Mutating a nanobody against a DUF4248 domain-containing protein from Spirosoma arboris

Target sequence: MALYKYRACFMTDIAKRAGYNDVTLFQCCLTPDDWIEMIKLGWVPYRKKMNPPVVQYLMDKFVPGYDH

Starting nanobody, numbered sequentially rather than by an antibody scheme: QVQLQESGGGLVQAGGSLRLSCAASGRTSSINAMGWFRQAPGKEREFVATIIWSVGITYYTDSVKGRFTISRDNAKNTVYLQMNSLKPDDTAVYYCAALDGSITTGSGDDDVDYWGQGTQVTVSS

This is the structural model for those sequences.
């Protein structure tokens, strides 16, 4: 059982929490290393819903201090 | 409101090469990935390759790694699939696929928002 702070969600959910109305603007903030790390953490590029490890990675980087 | 136009399919002998093209038109600004799926007769459609549009990072199904290369032309909104060392098992209809990052629906094994019409690839022995 994986014990992650965040459940699976979409990139648009993270973008909104980071203060973006447009997910494409948020995605422009991701570096190539971020995309590689997401894949290493188990994200599959043809799926939109991101697994908890990926969500935690992005939330920790772009939305520090977020509390559910 | 995205249309995908595929080309480049055909008949080729085993060991040969083909290059598929897929041009995207319409409202493409929110497309965050493009790629290819294929469907052989009597089988379910399966993933082949994707490219993350903004950064050019690629991802392949295991059976095509080292033989197929996905690439893009940003100016033409076009994705390519270079298929080398083709095998009879590669025979299928190849579908171009695009993912719209602004669309949050989907819960299956793939979340493709737009499909092309398909192009037939036949690899003879």
């Amino acid at each position: 059982m994986a014990l992650y702070k965040y459940r699976a969600c979409f990139m648009t959910d993270i973008a909104k929490r980071a203060g973006y109305n447009d997910v494409t603007l948020f995605q422009c903030c991701l570096t190539p290393d971020d995309w590689i790390e997401m894949i290493k953490l188990g994200w599959v590029p043809y799926r939109k819903k991101m697994n908890p490890p990926v969500v935690q990675y992005l939330m920790d980087k772009f939305v520090p201090g977020y509390d559910h | 409101q995205v249309q995908l136009q595929e080309s480049g399919g055909g008949l080729v002998q085993a060991g040969g090469s083909l290059r598929l093209s897929c041009a995207a038109s319409g409202r493409t600004s929110s497309i965050n990935a493009m790629g290819w799926f294929r469907q052989a007769p009597g089988k379910e459609r399966e993933f082949v390759a994707t490219i993350i549009w903004s950064v050019g990072i690629t991802y392949y199904t295991d059976s095509v790694k080292g033989r197929f290369t996905i690439s893009r032309d940003n100016a033409k909104n076009t994705v390519y699939l270079q298929m080398n060392s083709l095998k009879p098992d590669d025979t299928a209809v190849y579908y171009c696929a695009a993912l719209d990052g602004s669309i949050t629906t989907g819960s299956g094994d793939d979340d493709v928002d737009y499909w092309g019409q398909g192009t037939q690839v036949t690899v003879s022995s």

All structures and binding changes described here were computed, and none was checked by experiment.

Trial 1. S54->N, in CDR2 of the nanobody, left predicted binding about the same. The serine had only grazed the target's W35, and the asparagine grazed the target's Q27 and C28 instead. One small polar side chain replaced another at the edge of the interface, where little was probably at stake. The starting nanobody remained the parent sequence.

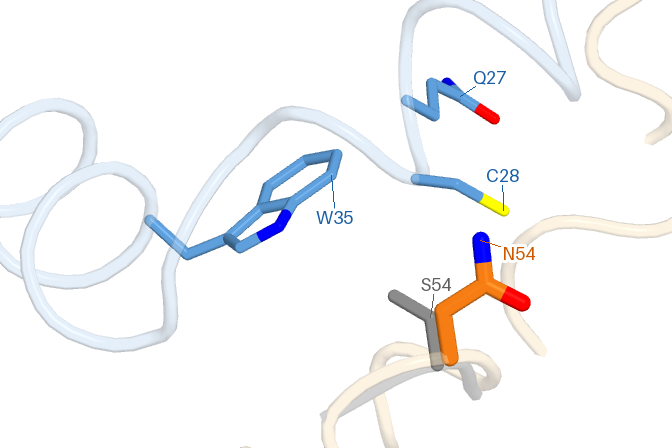
S54->N near the target's Q27, C28 and W35, with the old side chain in gray, the new one in orange and target residues in blue. Each close-up shows one of several predicted models, with close polar atoms joined by dashes; some don't hold up in repeat predictions, and the text doesn't count them.

Trial 2. With L99->M in CDR3, predicted binding was essentially unchanged. Leucine had rested against the target's Y46, and methionine, also hydrophobic but longer, kept that contact and reached the target's K48. Meanwhile the nanobody's D100 lost a backbone hydrogen bond to K48, and its T104 came away from the target's F10, so gains and losses may have cancelled. The mutation was not kept.

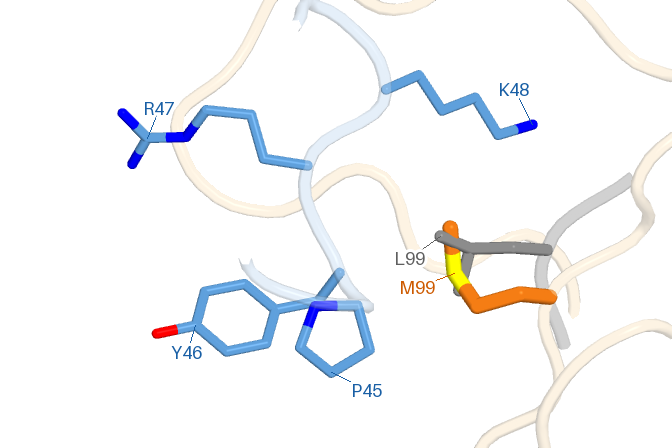
L99->M beside the target's P45, Y46, R47 and K48.

Trial 3. The CDR2 mutation I52->V was predicted to weaken binding. Both side chains lay against the target's W35 and W43, so a change of partners did not explain the result. Valine is one carbon shorter than isoleucine and likely filled the space against these tryptophans less completely. I52 stayed.

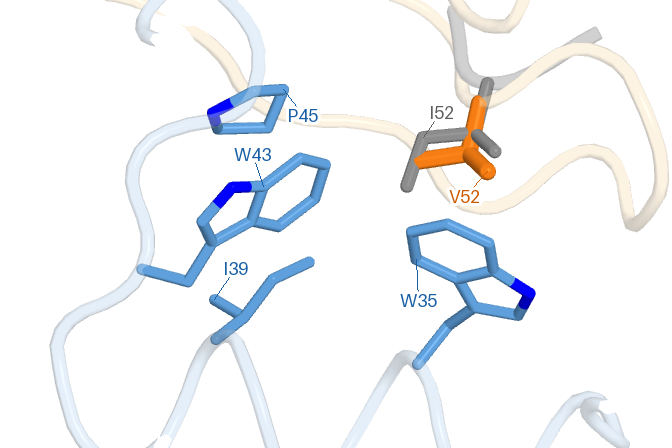
I52->V with the target's W35, I39, W43 and P45.

Trial 4. Combining S30->R in CDR1, Y59->H in CDR2 and D113->S in CDR3 made predicted binding much weaker. In the parent sequence, S30 had skimmed the target's T24, Y59 had covered its I39, V44 and P45, and D113 had formed a salt bridge with its K48. The variant could not be placed reliably on the target, so its contacts were unknown. Serine cannot supply the charge for that salt bridge, and histidine offers less nonpolar surface than tyrosine, but no single mutation could be blamed. All were discarded.

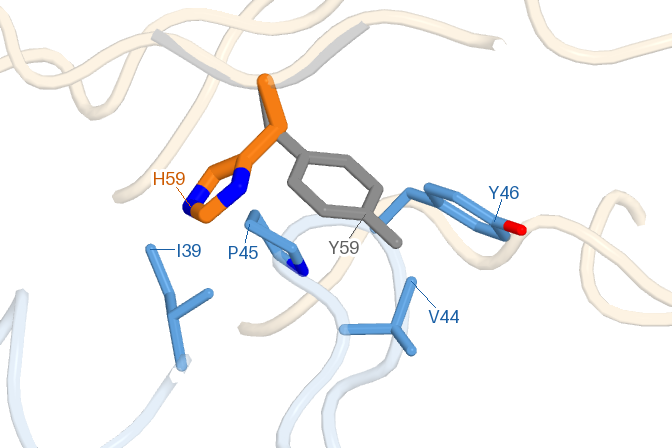
Y59->H near the target's I39, V44, P45 and Y46, with the variant laid onto the earlier design's pose.

Trial 5. I103->V, in CDR3, made no real difference to predicted binding. Before and after, the residue used its backbone to hydrogen-bond with the target's K48. The same shortening that had been costly at position 52 was tolerated here, presumably because a main-chain bond does not need the extra carbon. The parent sequence kept I103.

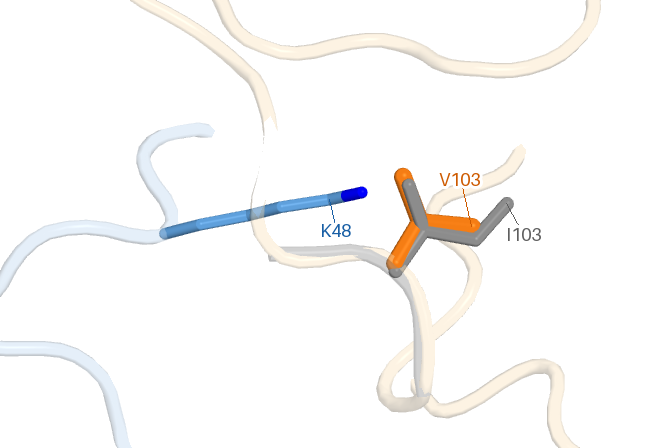
I103->V next to the target's K48.

Trial 6. Predicted binding was weaker when N32->D in CDR1 was joined by T104->F and D111->S in CDR3. N32 had been in marginal contact with the target's Q27, and T104 had sat against its F10 and T12. D111 had been closely engaged with a target loop, making a main-chain hydrogen bond with Y46, lying along R47 and K48, and hydrogen-bonding to the K48 backbone. No dependable complex emerged for the variant. Shortening D111 and removing its charge may have loosened this hold, although the bulky phenylalanine or the new charge at 32 could also have been responsible. The set was dropped.

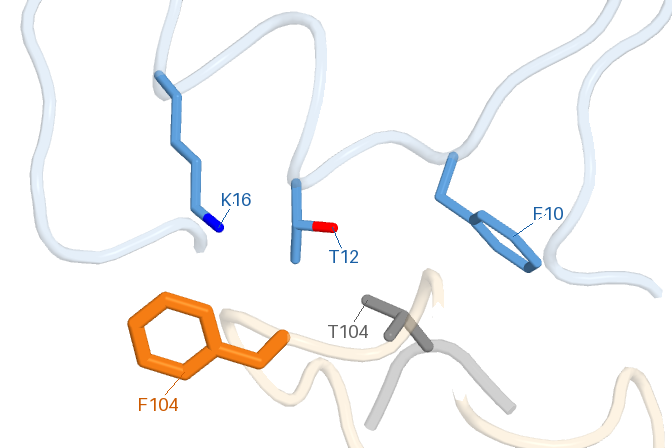
T104->F near the target's F10, T12 and K16, with the variant superimposed on the earlier design's pose.

Trial 7. S54->L, Y59->N and L99->P together were predicted to weaken binding. S54 had been peripheral, whereas Y59 had covered the target's I39, V44 and P45, and L99 had leaned on its Y46. How the variant would sit on the target was uncertain. Proline restricts the backbone and lacks an amide hydrogen, so it may have distorted CDR3, though its effect could not be separated from the two CDR2 mutations. None was retained.

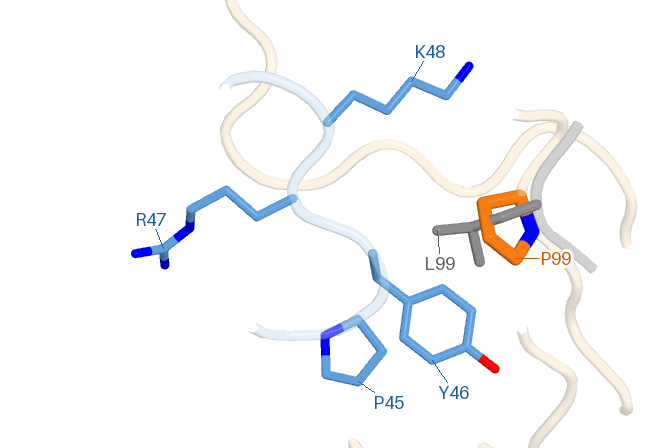
L99->P with the target's P45, Y46, R47 and K48.

Trial 8. For S30->F, Y59->W and D113->T, predicted binding was far weaker. These were the positions changed in trial 4, and again no trustworthy binding arrangement was found. Tryptophan may have been too large for the spot Y59 had occupied against the target's I39, V44 and P45, and phenylalanine added bulk near its T24. Both trials also removed the charge that paired with the target's K48, a plausible but unproven common cause. The parent sequence stood.

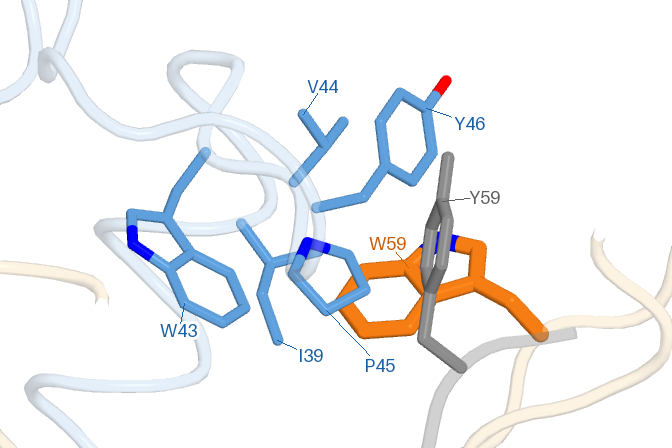
Y59->W with the target's I39, W43, V44, P45 and Y46.

Trial 9. Y59->S, with D109->E and D110->M in CDR3, left predicted binding roughly level. S59 kept only a faint contact with the target's I39. E109 lost the salt bridge and backbone hydrogen bond that D109 had made with the target's R47, and M110 merely brushed the target's Y46, which D110 had lain against. The nanobody's L99 did gain contact with the target's P45, but the contacts did not really explain why so much loss was tolerated. The result suggested that neither the Y59 ring nor the R47 salt bridge was essential, and that the tyrosine's absence alone did not account for trials 4, 7 and 8. Nothing was carried forward.

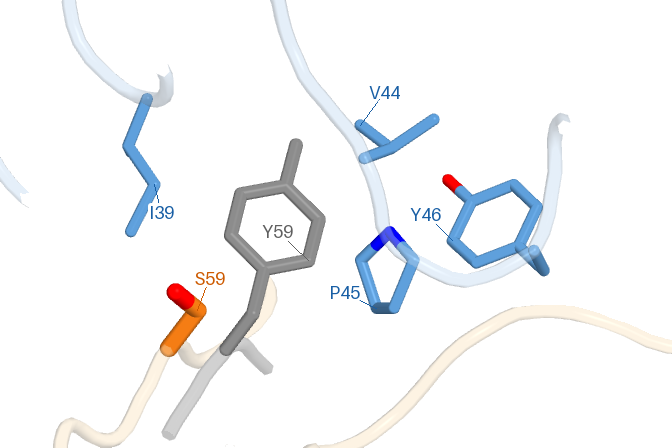
Y59->S with the target's I39, V44, P45 and Y46.

Trial 10. The combination of S54->N, L99->E and the CDR3 mutation T105->Q was predicted to strengthen binding. Like leucine, E99 lay against the target's Y46, but it also hydrogen-bonded to that residue's backbone and reached the target's K48, whose positive charge should suit a glutamate. Positions 54 and 105 stayed in light contact with the target's W35 and K48, respectively. Elsewhere, the nanobody's G35 backbone and T50 gained hydrogen bonds to Y46, while some contacts with the target's F10, P32 and V44 were lost. Better anchoring of Y46 may have produced the gain, but no mutation could be credited alone. This variant became the parent sequence.

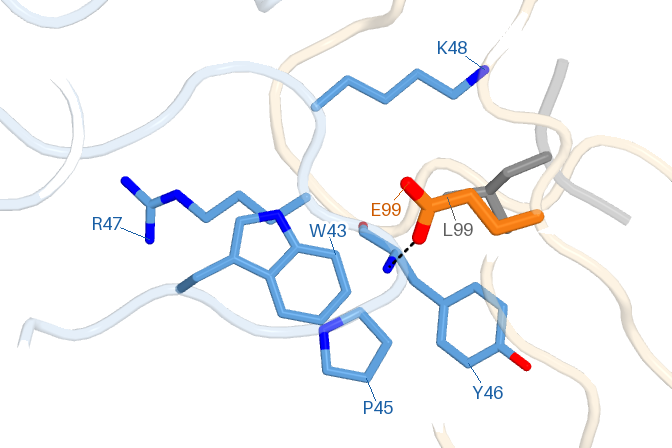
L99->E with the target's W43, P45, Y46, R47 and K48.

Trial 11. Predicted binding held steady with A98->M in CDR3. Alanine and methionine alike made only glancing contact with the target's Y46, so the extra length apparently found no useful surface to cover. A98 was retained.

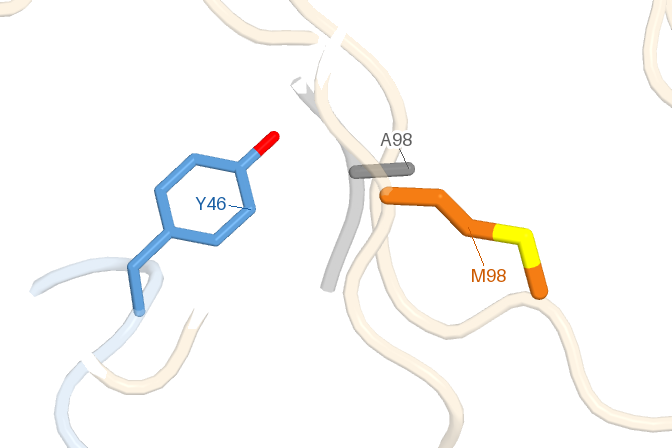
A98->M near the target's Y46.

Trial 12. N54->G, together with S102->G and D111->A in CDR3, gave weaker predicted binding. Positions 54 and 102 touched the target only lightly before and after. A111 preserved the main-chain bond with the target's Y46 and some contact with its K48, but no longer lay against Y46 or hydrogen-bonded to the K48 backbone. A new hydrogen bond from the nanobody's N32 to the target's Q27 evidently did not compensate. Loss of the aspartate was a likely cause, consistent with trial 6, although the glycines could also have made their loops too flexible. The mutations were set aside.

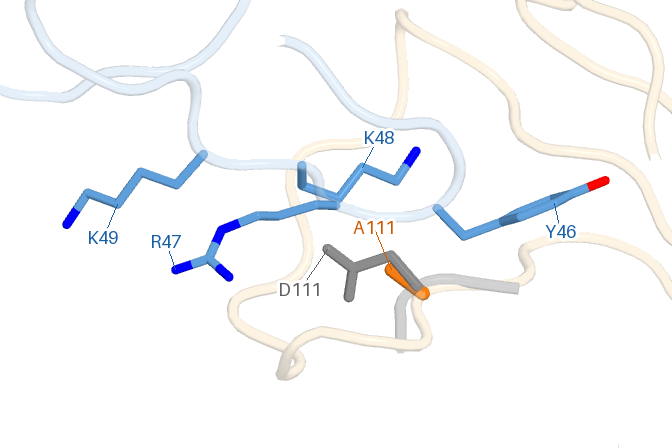
D111->A with the target's Y46, R47, K48 and K49.

Trial 13. G35->D in CDR1, I57->F in CDR2 and D100->S in CDR3 were predicted to weaken binding sharply. The backbones of G35 and D100 had hydrogen-bonded to the target's Y46 and K48, respectively, and I57 had touched its I39. The modelled complex was too uncertain to show new contacts. A charged side chain in place of glycine could have crowded the space that received Y46, though the other mutations may have contributed. The parent sequence was left as it was.

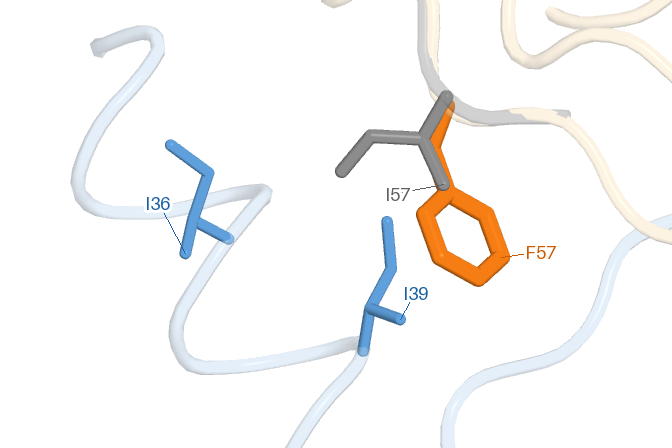
I57->F near the target's I36 and I39, with the variant overlaid on the earlier design's pose.

Trial 14. With A33->L in CDR1 and the reversions N54->S and E99->L, predicted binding was much stronger. A33 had reached only the target's Y46, whereas L33 spread across its W43, P45 and Y46, ring-shaped side chains well suited to a larger aliphatic partner. L99 gave up the glutamate's hydrogen bond but stayed against Y46 and K48, and S54 remained peripheral. The nanobody's I57 also regained the target's P32, and its A97 settled against Y46. Added hydrophobic burial at 33 was the most plausible explanation, though it was not tested alone. All three mutations entered the parent sequence.

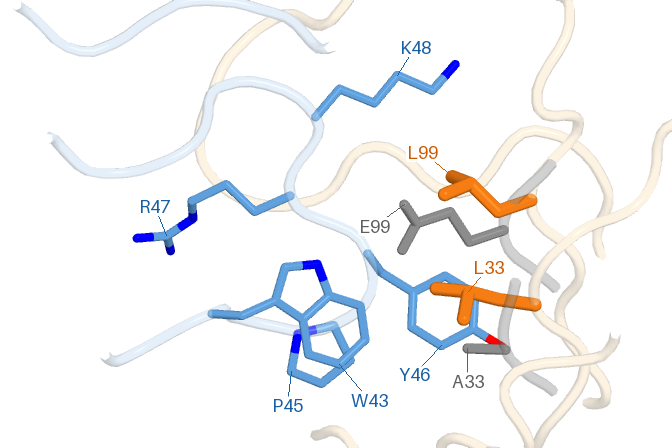
E99->L and A33->L with the target's W43, P45, Y46, R47 and K48.

Trial 15. N32->L on its own was predicted to strengthen binding. The asparagine had hardly engaged the target's Q27, while leucine lay against the target's W35, probably burying more of that nonpolar ring. The nanobody's T50 and I57 also picked up the target's P45 and I36, respectively, and its G101 backbone formed a hydrogen bond with Q27. L32 was carried forward in the new parent sequence.

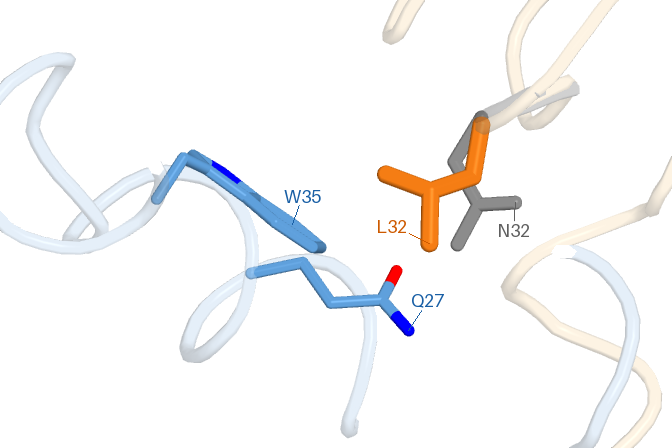
N32->L with the target's Q27 and W35.

Trial 16. L99->E, this time alone, left predicted binding about where it was. Both residues lay against the target's Y46 and K48, and the glutamate's hydrogen bond from trial 10 did not reappear. With leucine, methionine and glutamate all tolerated, this position seemed to need a fairly long side chain more than a particular charge. That also pointed toward A33->L as the main contributor in trial 14. L99 stayed.

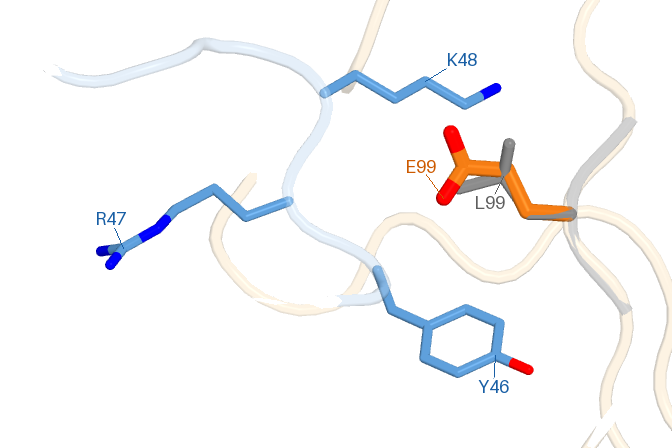
L99->E with the target's Y46, R47 and K48.

Trial 17. Predicted binding became far weaker with L33->I, the CDR2 mutation T50->V and D100->G. I33 still met the target's W43 and P45 but lost its Y46. Valine resembles threonine in shape but has no hydroxyl, and V50 lost the hydrogen bond to Y46 and most of its contact with P45 and Y46. The backbone bonds from the nanobody's G35 and A97 to Y46 disappeared too. Position 100 stayed in slight contact with the target's K48, although glycine may have loosened CDR3. Together, the mutations appeared to unseat Y46, and they were rejected.

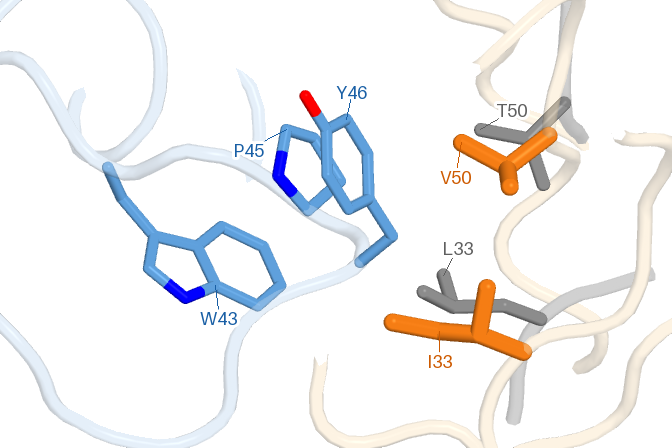
L33->I and T50->V with the target's W43, P45 and Y46.

Trial 18. Y59->H, combined with A97->G and D113->V in CDR3, was predicted to weaken binding greatly. Y59 had covered the target's I39 and P45, A97 had both touched and hydrogen-bonded to its Y46, and D113 had paired with its K48. The variant's position on the target could not be established. Every replacement of D113 had now come with a large predicted loss, but always alongside a Y59 mutation and one other, so the salt bridge's importance remained an inference. These mutations were not kept.

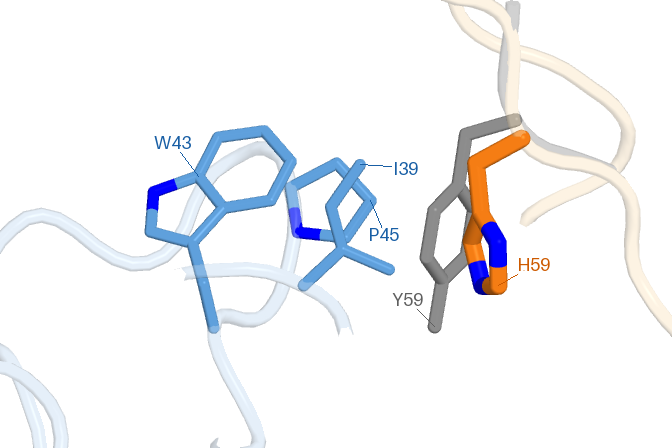
Y59->H near the target's I39, W43 and P45, with the variant placed on the earlier design's pose.

The best design overall came from trial 15 and differed from the start by N32->L, A33->L and T105->Q. Its predicted binding was much stronger than the starting nanobody's, and its interface was modelled with confidence.

Final sequence: QVQLQESGGGLVQAGGSLRLSCAASGRTSSILLMGWFRQAPGKEREFVATIIWSVGITYYTDSVKGRFTISRDNAKNTVYLQMNSLKPDDTAVYYCAALDGSITQGSGDDDVDYWGQGTQVTVSS

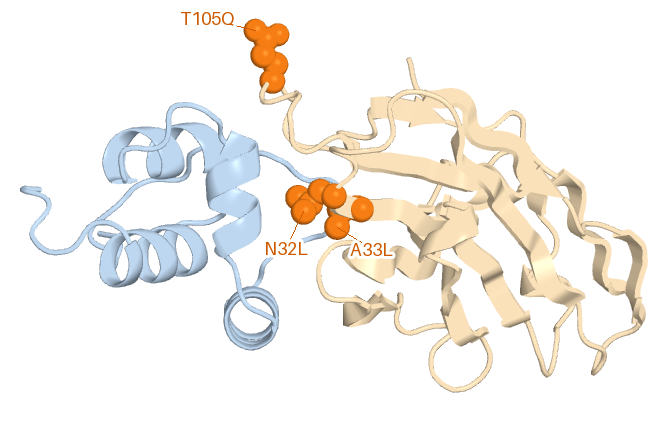
The whole final complex, with the target in pale blue, the nanobody in pale orange and the side chains that differ from the start as orange spheres.

The predictions favored, above all, a snug enclosure for the target's Y46. The nanobody surrounded it with L33, A97, L99, V112 and the framework residues F37 and F47, and hydrogen-bonded to it through the T50 hydroxyl and the backbones of G35, A97 and D111. The neighboring hydrophobic surface, formed by the target's P32, W35, I36, I39, W43 and P45, favored well-fitting aliphatic side chains, notably leucine at 32 and 33 and isoleucine at 52, supported by V55, I57 and Y59. Around the target's K48, the predictions favored keeping the nanobody's D111 and D113, along with a CDR3 backbone able to hydrogen-bond to that loop.

Nanobody positions 54, 98, 99 and 103 tolerated the single substitutions tried. The clearest change to avoid was shortening I52. Removing the T50 hydroxyl, putting isoleucine at 33, giving G35 a charged side chain, placing proline at 99 and replacing D100, D111 or D113 all accompanied weaker predicted binding, but only in combinations, so each was a suspected risk rather than an isolated cause.